User: The target is a bacterial carboxymethylenebutenolidase.

Target sequence: MRPGILASLALLTTLACATEPAPSSTTATPPAGDDEVEPGASAGEPSATGILDEDSFKALHELNADEAPPLHGETIELAGTEAYLSLPEGASAPVPAVVVIHEWWGLNDHIRHWTDRLAEDGYAALAVDLYGGEVASDPDGAMTLMKSVDPAQAQAVLSAAHEFLASDPRVSADKQGVIGWCFGGGWSLRDAIATTDLDAAVIYYGHPVTDPEQLAGINASLLGVFANEDQAIPPETVDEFVKALEAAGKSIELHRYDAVHAFANPSNAKYDQDAAADAWEQVREFLAAQLRGI

Starting minibinder: SKKDLKSILERNKIKKIYLTKKDILIFELEDGSKLFFDIEALDDENMPGGGYYQYDDPYKPNPENIEKEMTIEEVKKLI

A model of the two together, with the target as the first chain:
């Protein structure tokens, strides 16, 4: 066994991510002929999950060998990385904003589609890249990329994202949130710890912090989505997280589902459509309350 | 954290355990799922050290990335 005397760098290596390799299986390519189902450009009917209902959102993320569905945002430069910005159609600044943090696969089209989904709900949504432009194609690669993340650099990217959203003339956000899944769920919590003027954070099955002293800096409202059958973040770990928040004088809106880790990723073999739809409805209501006052 | 490694060992029916050259434990479960645990997370209580979970995935660890196969007894010594 290698002698691993690691200084406590507060290394935020996340524990649990999606079970499928993102680039080889699900995220880059829609079904062949993706235009014979509801085309992405014609998505305009309001639904319980925003503009797209859950079946339509899943269709954007199903495996296809040939083409991904259309994206509606743009690439921007952010702190030496390329980020993905999606703006609501017809909005005038100030626009409430949400930073979006990818799974252990990296910033791929699944995350860009989540980002577009938030924009269609009225947010300036900015997906950051914590992997310096790389995307993993299998679990070995994903673990390697995740271990390579320098926490100080990740924090710098997140700070730059919030500063961009506060100052860009198209956005000028007065209210900001953060959302993430798995690896990104853990970083969503850590953003809330570090960004003391953040308004809201949404954590999907992310590795928690259970030290009340580290949680004391949180001023954001918190919403957590967790899975009862998660083998990396079991219910007992979620219970410890809630107790640590309470010890720090904080609280969290908690939603727990009889599902496995990454149940909200439509490319996951154990995707749970009903749980995913309910969780998203709770997230939509929470973000509307915290960031839009409705 | 050591608590999370202990939880992985207690909650799962483990078929094989590999240690990678990058200090990652890969647990191959009897149901075909894979869990990953970063050994660098052992002493960090804010990283419970749980693994990544692979369901119905034909993924096999690349032999060139494997340092050795470990026994459950060897892994328990990390706790």
């Amino acid at each position: 066994m290698r002698p691993g005397i690691l200084a406590s760098l507060a290394l935020l290596t996340t524990l649990a991510c999606a079970t499928e390799p993102a680039p080889s299986s699900t995220t880059a390519t829609p079904p062949a002929g993706d235009d014979e189902v509801e085309p992405g450009a014609s998505a305009g009917e309001p639904s319980a999950t925003g503009i797209l209902d859950e079946d339509s959102f899943k269709a954007l993320h199903e495996l296809n060998a040939d083409e991904a569905p259309p994206l509606h945002g743009e690439t921007i430069e952010l702190a030496g990385t390329e980020a993905y910005l999606s703006l609501p159609e017809g909005a005038s600044a100030p626009v409430p904003a949400v930073v979006v943090i990818h799974e252990w696969w990296g910033l791929n089209d699944h995350i860009r589609h989540w980002t577009d989904r938030l924009a269609e709900d009225g947010y300036a949504a900015l997906a950051v890249d914590l992997y310096g432009g790389e995307v993993a194609s299998d679990p070995d690669g994903a673990m390697t990329l995740m271990k390579s993340v320098d926490p100080a650099q990740a924090q710098a990217v997140l700070s730059a994202a919030h500063e961009f959203l506060a100052s860009d003339p198209r956005v000028s956000a007065d209210k900001q949130g953060v959302i993430g899944w798995c690896f990104g769920g853990g970083w969503s919590l850590r953003d809330a710890i570090a960004t003391t003027d953040l308004d809201a954070a949404v954590i999907y099955y992310g590795h928690p912090v259970t030290d009340p002293e580290q949680l004391a800096g949180i001023n954001a409202s918190l919403l957590g989505v967790f899975a009862n059958e998660d083998q990396a973040i079991p219910p007992e770990t979620v219970d410890e997280f809630v107790k640590a928040l309470e010890a720090a004088g904080k609280s969290i809106e908690l939603h727990r589902y009889d599902a496995v880790h990454a149940f909200a990723n439509p490319s996951n073999a154990k995707y749970d459509q009903d749980a995913a739809a309910d969780a998203w409805e709770q997230v939509r209501e929470f973000l509307a309350a915290q960031l839009r006052g409705i | 954290s050591k608590k999370d490694l202990k939880s992985i060992l207690e909650r799962n029916k483990i078929k094989k355990i590999y240690l990678t050259k990058k200090d990652i434990l890969i647990f191959e479960l009897e149901d075909g799922s894979k869990l990953f645990f970063d050994i660098e997370a052992l002493d960090d209580e804010n990283m419970p050290g749980g693994g990544y979970y692979q369901y119905d995935d034909p993924y096999k660890p690349n032999p060139e990335n494997i340092e050795k196969e470990m026994t459950i007894e060897e892994v328990k010594k990390l706790i």

All structures and outcomes here are computed predictions, with nothing measured in a lab.

What does R11M+Y55M do to the binder?

Model: R11, in helix 1, hydrogen-bonds to target Q231 and rests against P234, while Y55, in strand 4, grazes target A269. The variant is a poorer predicted binder, so the start remains the incumbent. The binder shifts and its D56 gains a salt bridge to target K270, but neither methionine finds a firm contact. Losing the arginine's contacts may matter, though the two mutations cannot be separated.

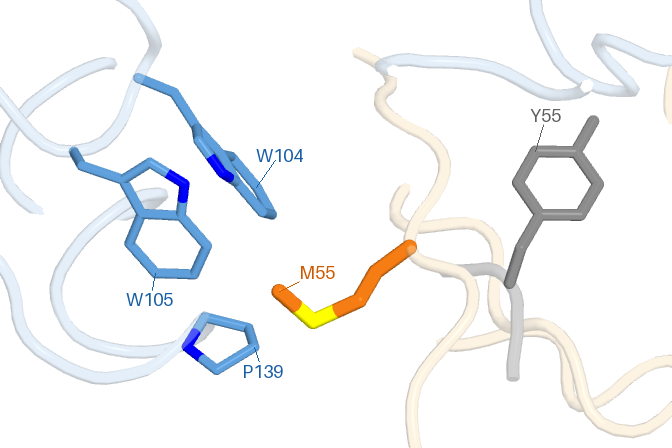
Y55M near target W104, W105 and P139, with the old side chain gray, the new one orange and target residues blue. The close-ups each come from a single predicted structure, whose polar contacts are dashed; the text goes by what most predictions agree on, which may be fewer bonds.

User: What about N46G+G51M?

Model: Both are loop positions. N46 lies against target V209 and hydrogen-bonds with R190, T210 and Q214; G51 only brushes target A232. This variant scores far below the incumbent and is dropped. It cannot be placed reliably on the target, so its contacts are unknown. Glycine may remove a polar anchor, or methionine may strain the loop.

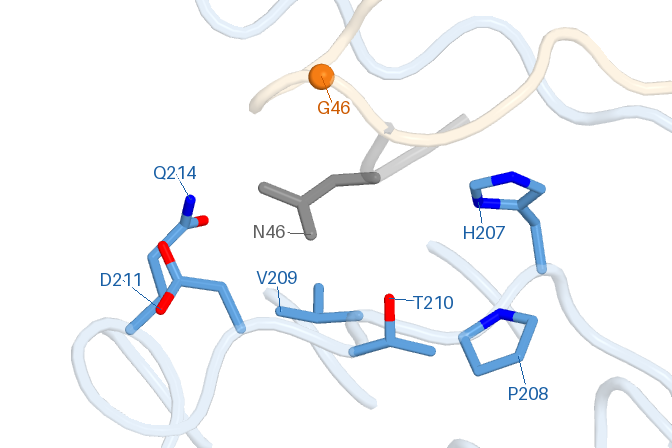
N46G with target V209, T210 and Q214.

User: And Y53V?

Model: Y53, in strand 4, leans on target Q231. The modelled interaction gets stronger, and this variant becomes the incumbent. The binder repositions, setting V53 against target W104 and M146, and new hydrogen bonds link binder M47 to target R190 and binder Y52 to target A232. Compact, strand-friendly valine probably fits this hydrophobic patch better.

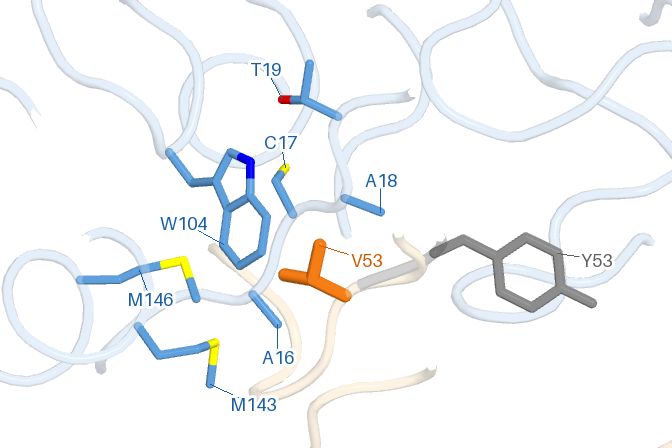
Y53V with target W104, M143 and M146.

User: How does V53K compare?

Model: It replaces the valine touching target W104 and M146. The mutation is predicted to be harmful, so valine stays. In a shifted pose, lysine merely skims target H261, and binder R11 loses its hydrogen bond to target Q231. A long, charged side chain likely suits the nonpolar patch poorly.

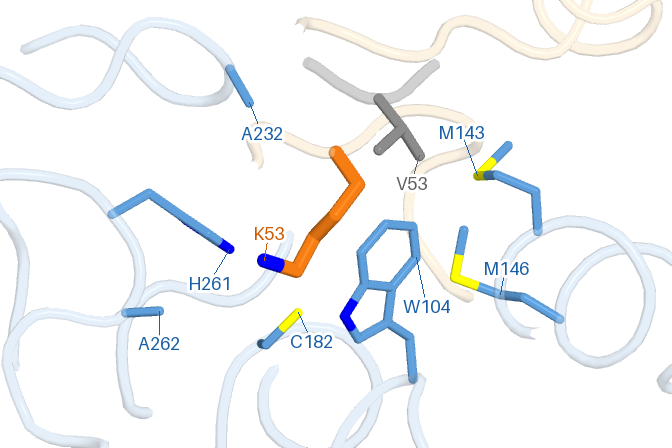
V53K with target W104, M146 and H261.

User: What happens with K22D?

Model: K22, in a loop, hydrogen-bonds to target T144. Reversing its charge is predicted to be harmless, but brings no gain and is not kept. Aspartate makes only glancing contact with target T144 and K147, and binder R11 again lets go of target Q231. Neither hydrogen bond appears essential.

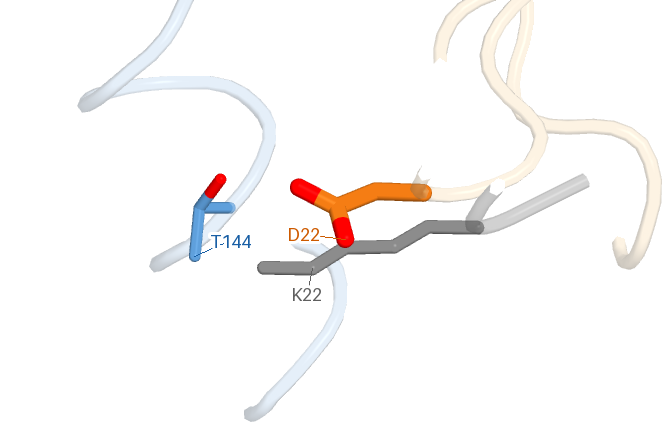
K22D beside target T144.

User: And N12E+D56Y?

Model: Both sit in loops, N12 just reaching target Q231 and D56 resting on target K270. The variant scores level with the incumbent, which stays. E12 settles against target Q231, Y56 covers target V260 and K270, and binder R11 gains a hydrogen bond to the target's Q231 backbone. The contacts do not explain why nothing improves.

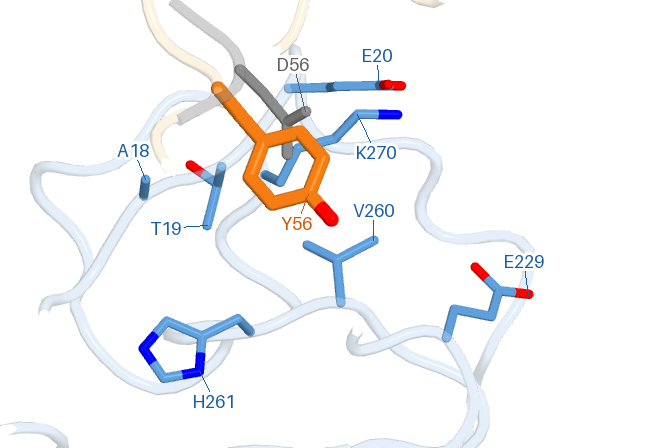
D56Y with target V260, H261 and K270.

User: What does P48T+G51W do?

Model: Loop residue P48 lies against target W187 and R190, while G51 now grazes target M143. The modelled interaction gets weaker, and both mutations are set aside. The binder moves, T48 has no lasting partner, and W51 hardly reaches target M146. Binder R11, M47 and Q54 all lose hydrogen bonds. Lost proline packing or added tryptophan bulk could be responsible.

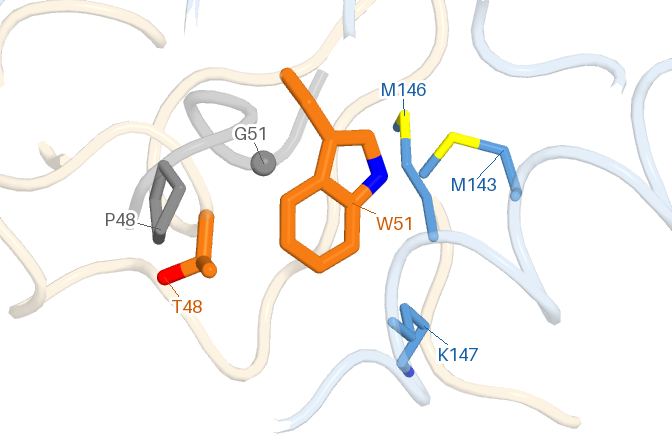
P48T+G51W with target M143, M146 and K147.

User: How about S7R+D57G?

Model: S7, in helix 1, lightly touches target P234, and loop residue D57 skims target E20 and A269. This variant is expected to be a stronger binder and becomes the incumbent. R7 stretches along target P234 and E236, hydrogen-bonds to T237 and forms a salt bridge with E240, while G57 stays peripheral. Binder D56 also pairs with target K270, and target D140 gains packing from binder Y59 but loses its bond to binder N65. Arginine's reach toward an acidic helix plausibly helps, though neither mutation is tested alone.

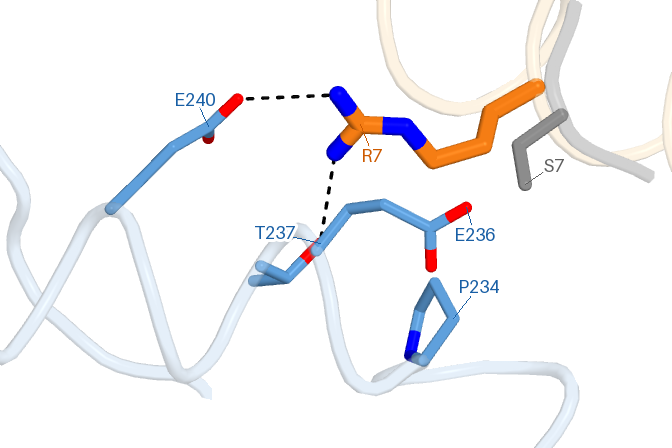
S7R with target P234, E236, T237 and E240.

User: What about Y52V?

Model: Y52, in strand 4, contacts target H207 and A232 and hydrogen-bonds to the target backbone at T14 and A232. The mutation is predicted to be helpful and is carried forward. Valine keeps only the packing against target A232, while binder D4 gains a hydrogen bond to target H207. Removing the ring may open access to that histidine.

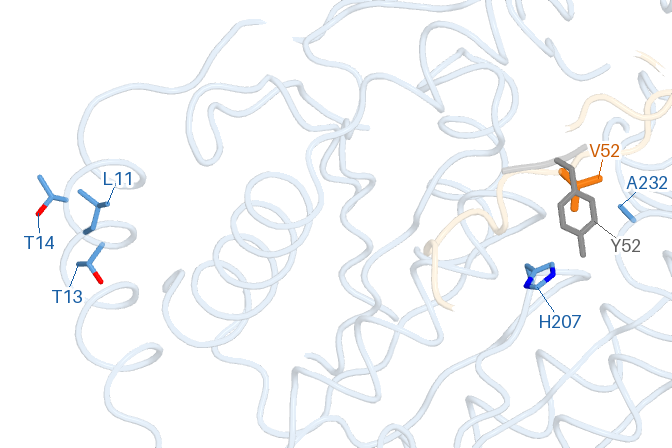
Y52V with target T14, H207 and A232.

User: And F36Y?

Model: F36, in strand 3, nestles among target W104, P139 and M143. The modelled interaction is essentially unchanged, so phenylalanine stays. Tyrosine keeps the same partners, suggesting that the ring matters and the hydroxyl is tolerated. Added contacts from binder Y59 and N65 to target D138 and D140 bring no evident benefit.

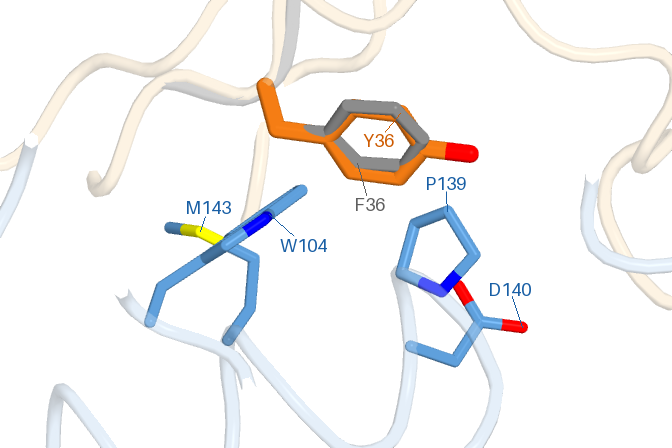
F36Y with target W104, P139, D140 and M143.

User: What does K3H do?

Model: K3, in helix 1, forms a salt bridge with target E240. The variant scores about even with the incumbent and is not adopted. The pose changes, and histidine finds no stable contact. The lysine may be dispensable because the incumbent's R7 also pairs with target E240.

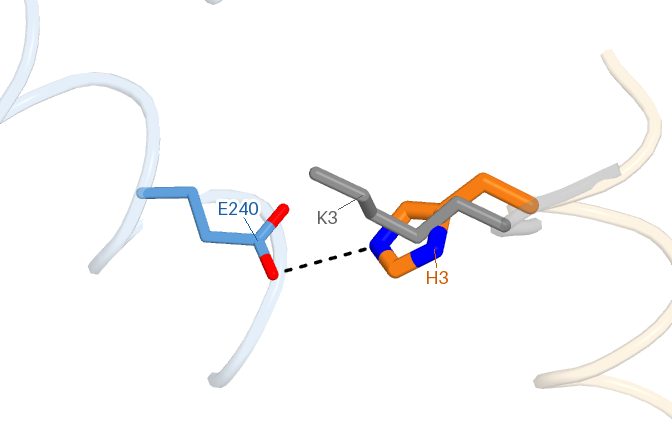
K3H beside target E240.

User: How does R11N+F36L fare?

Model: R11 now has a salt bridge to target E236 alongside its Q231 and P234 contacts, and F36 touches target W104, P139 and M143. The variant is expected to be a weaker binder, so the incumbent holds. N11 scarcely reaches target P234 and E236, and L36 retains only target M143. Both side chains seem too short for their sites, though either could account for the decline.

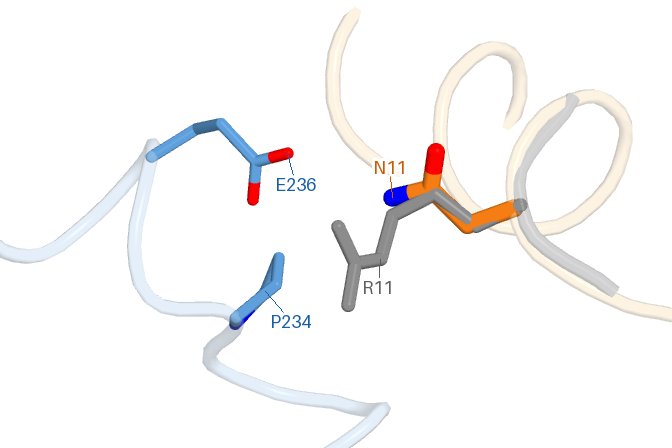
R11N with target P234 and E236.

User: And D4E+D38A?

Model: D4, in helix 1, hydrogen-bonds to target H207; D38, in strand 3, lies against target K147 and forms a salt bridge with it. The pair is predicted to be harmless, with no gain to carry forward. E4 preserves the hydrogen bond, and A38 still touches the lysine without pairing charges. New contacts from binder K22 and M47 to target K147 may compensate.

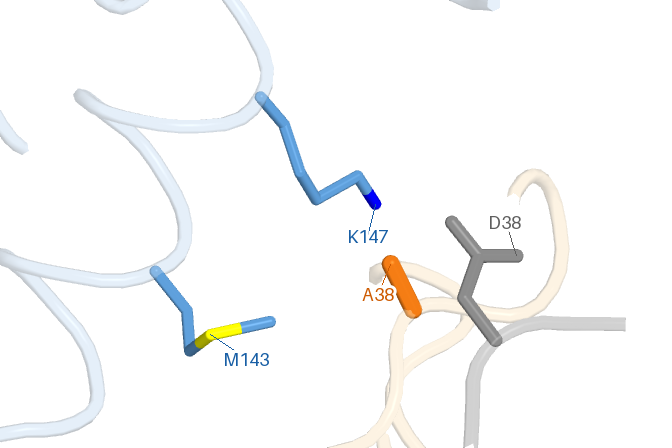
D38A with target M143 and K147.

User: What about K3I+D38L?

Model: K3 and D38 make salt bridges to target E240 and K147, respectively. Predicted binding stays about the same, and the incumbent remains. I3 has no consistent partner, while L38 lies against target M143 and K147. Both bridges look replaceable, perhaps because binder R7 and E40 serve the same target charges.

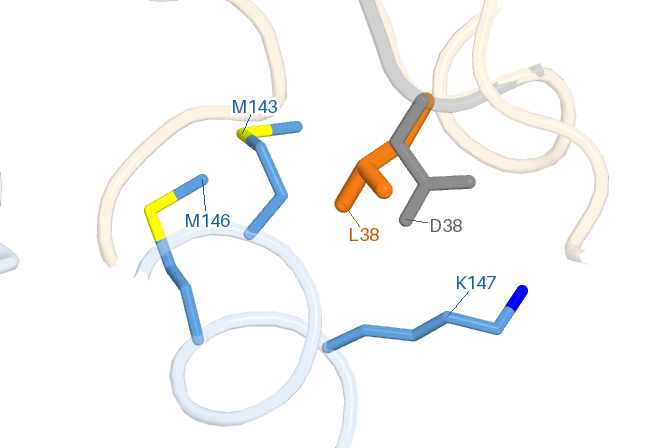
D38L with target M143, M146 and K147.

User: And F36Y+G51P?

Model: F36 sits against target W104, P139 and M143, and loop residue G51 brushes target M143 and M146. The variant scores on a par with the incumbent and is not kept. Y36 preserves the ring's contacts and P51 meets target H207, while binder L35 loses target A232. Gains and losses may cancel, and position 51 apparently does not require glycine.

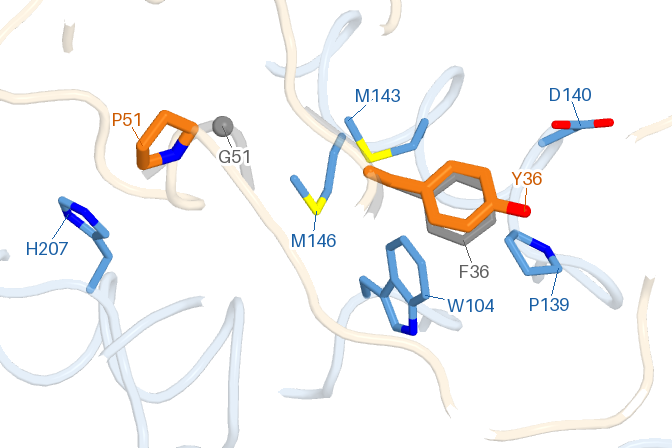
F36Y+G51P with target W104, P139, M143 and H207.

User: Which design is best overall?

Model: The one carrying S7R+Y52V+Y53V+D57G is a far better predicted binder than the start, and its interface is modelled with confidence.

Its sequence: SKKDLKRILERNKIKKIYLTKKDILIFELEDGSKLFFDIEALDDENMPGGGVVQYDGPYKPNPENIEKEMTIEEVKKLI

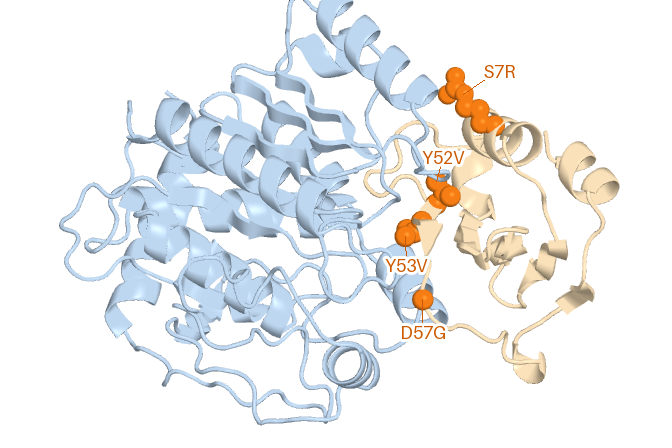
The whole final complex, with the target pale blue, the binder pale orange and side chains that differ from the start as orange spheres.

User: What does this target want from a binder?

Model: The predictions favor compact hydrophobic residues in strand 4, with V52 against target A232 and V53 against target W104 and M146. Each is supported by a single mutation. They also favor an aromatic ring at binder position 36, either phenylalanine or tyrosine, facing target W104, P139 and M143.

Around these, long positive side chains at binder positions 7 and 11 appear to suit target E240 and E236, and the binder loop carrying N46 and P48 seems worth preserving beside target W187 and R190. That evidence is less direct, since it comes from paired mutations. Binder positions 3, 22 and 38 tolerate losing or changing their charge.

The predictions argue against tyrosine at 52 or 53 and lysine at 53. They also disfavor the pairs that remove R11 or P48 and, most strongly, N46G+G51M. Extra contacts alone do not reliably improve predicted binding, and in strand 4 a smaller side chain that fits does better than a larger one.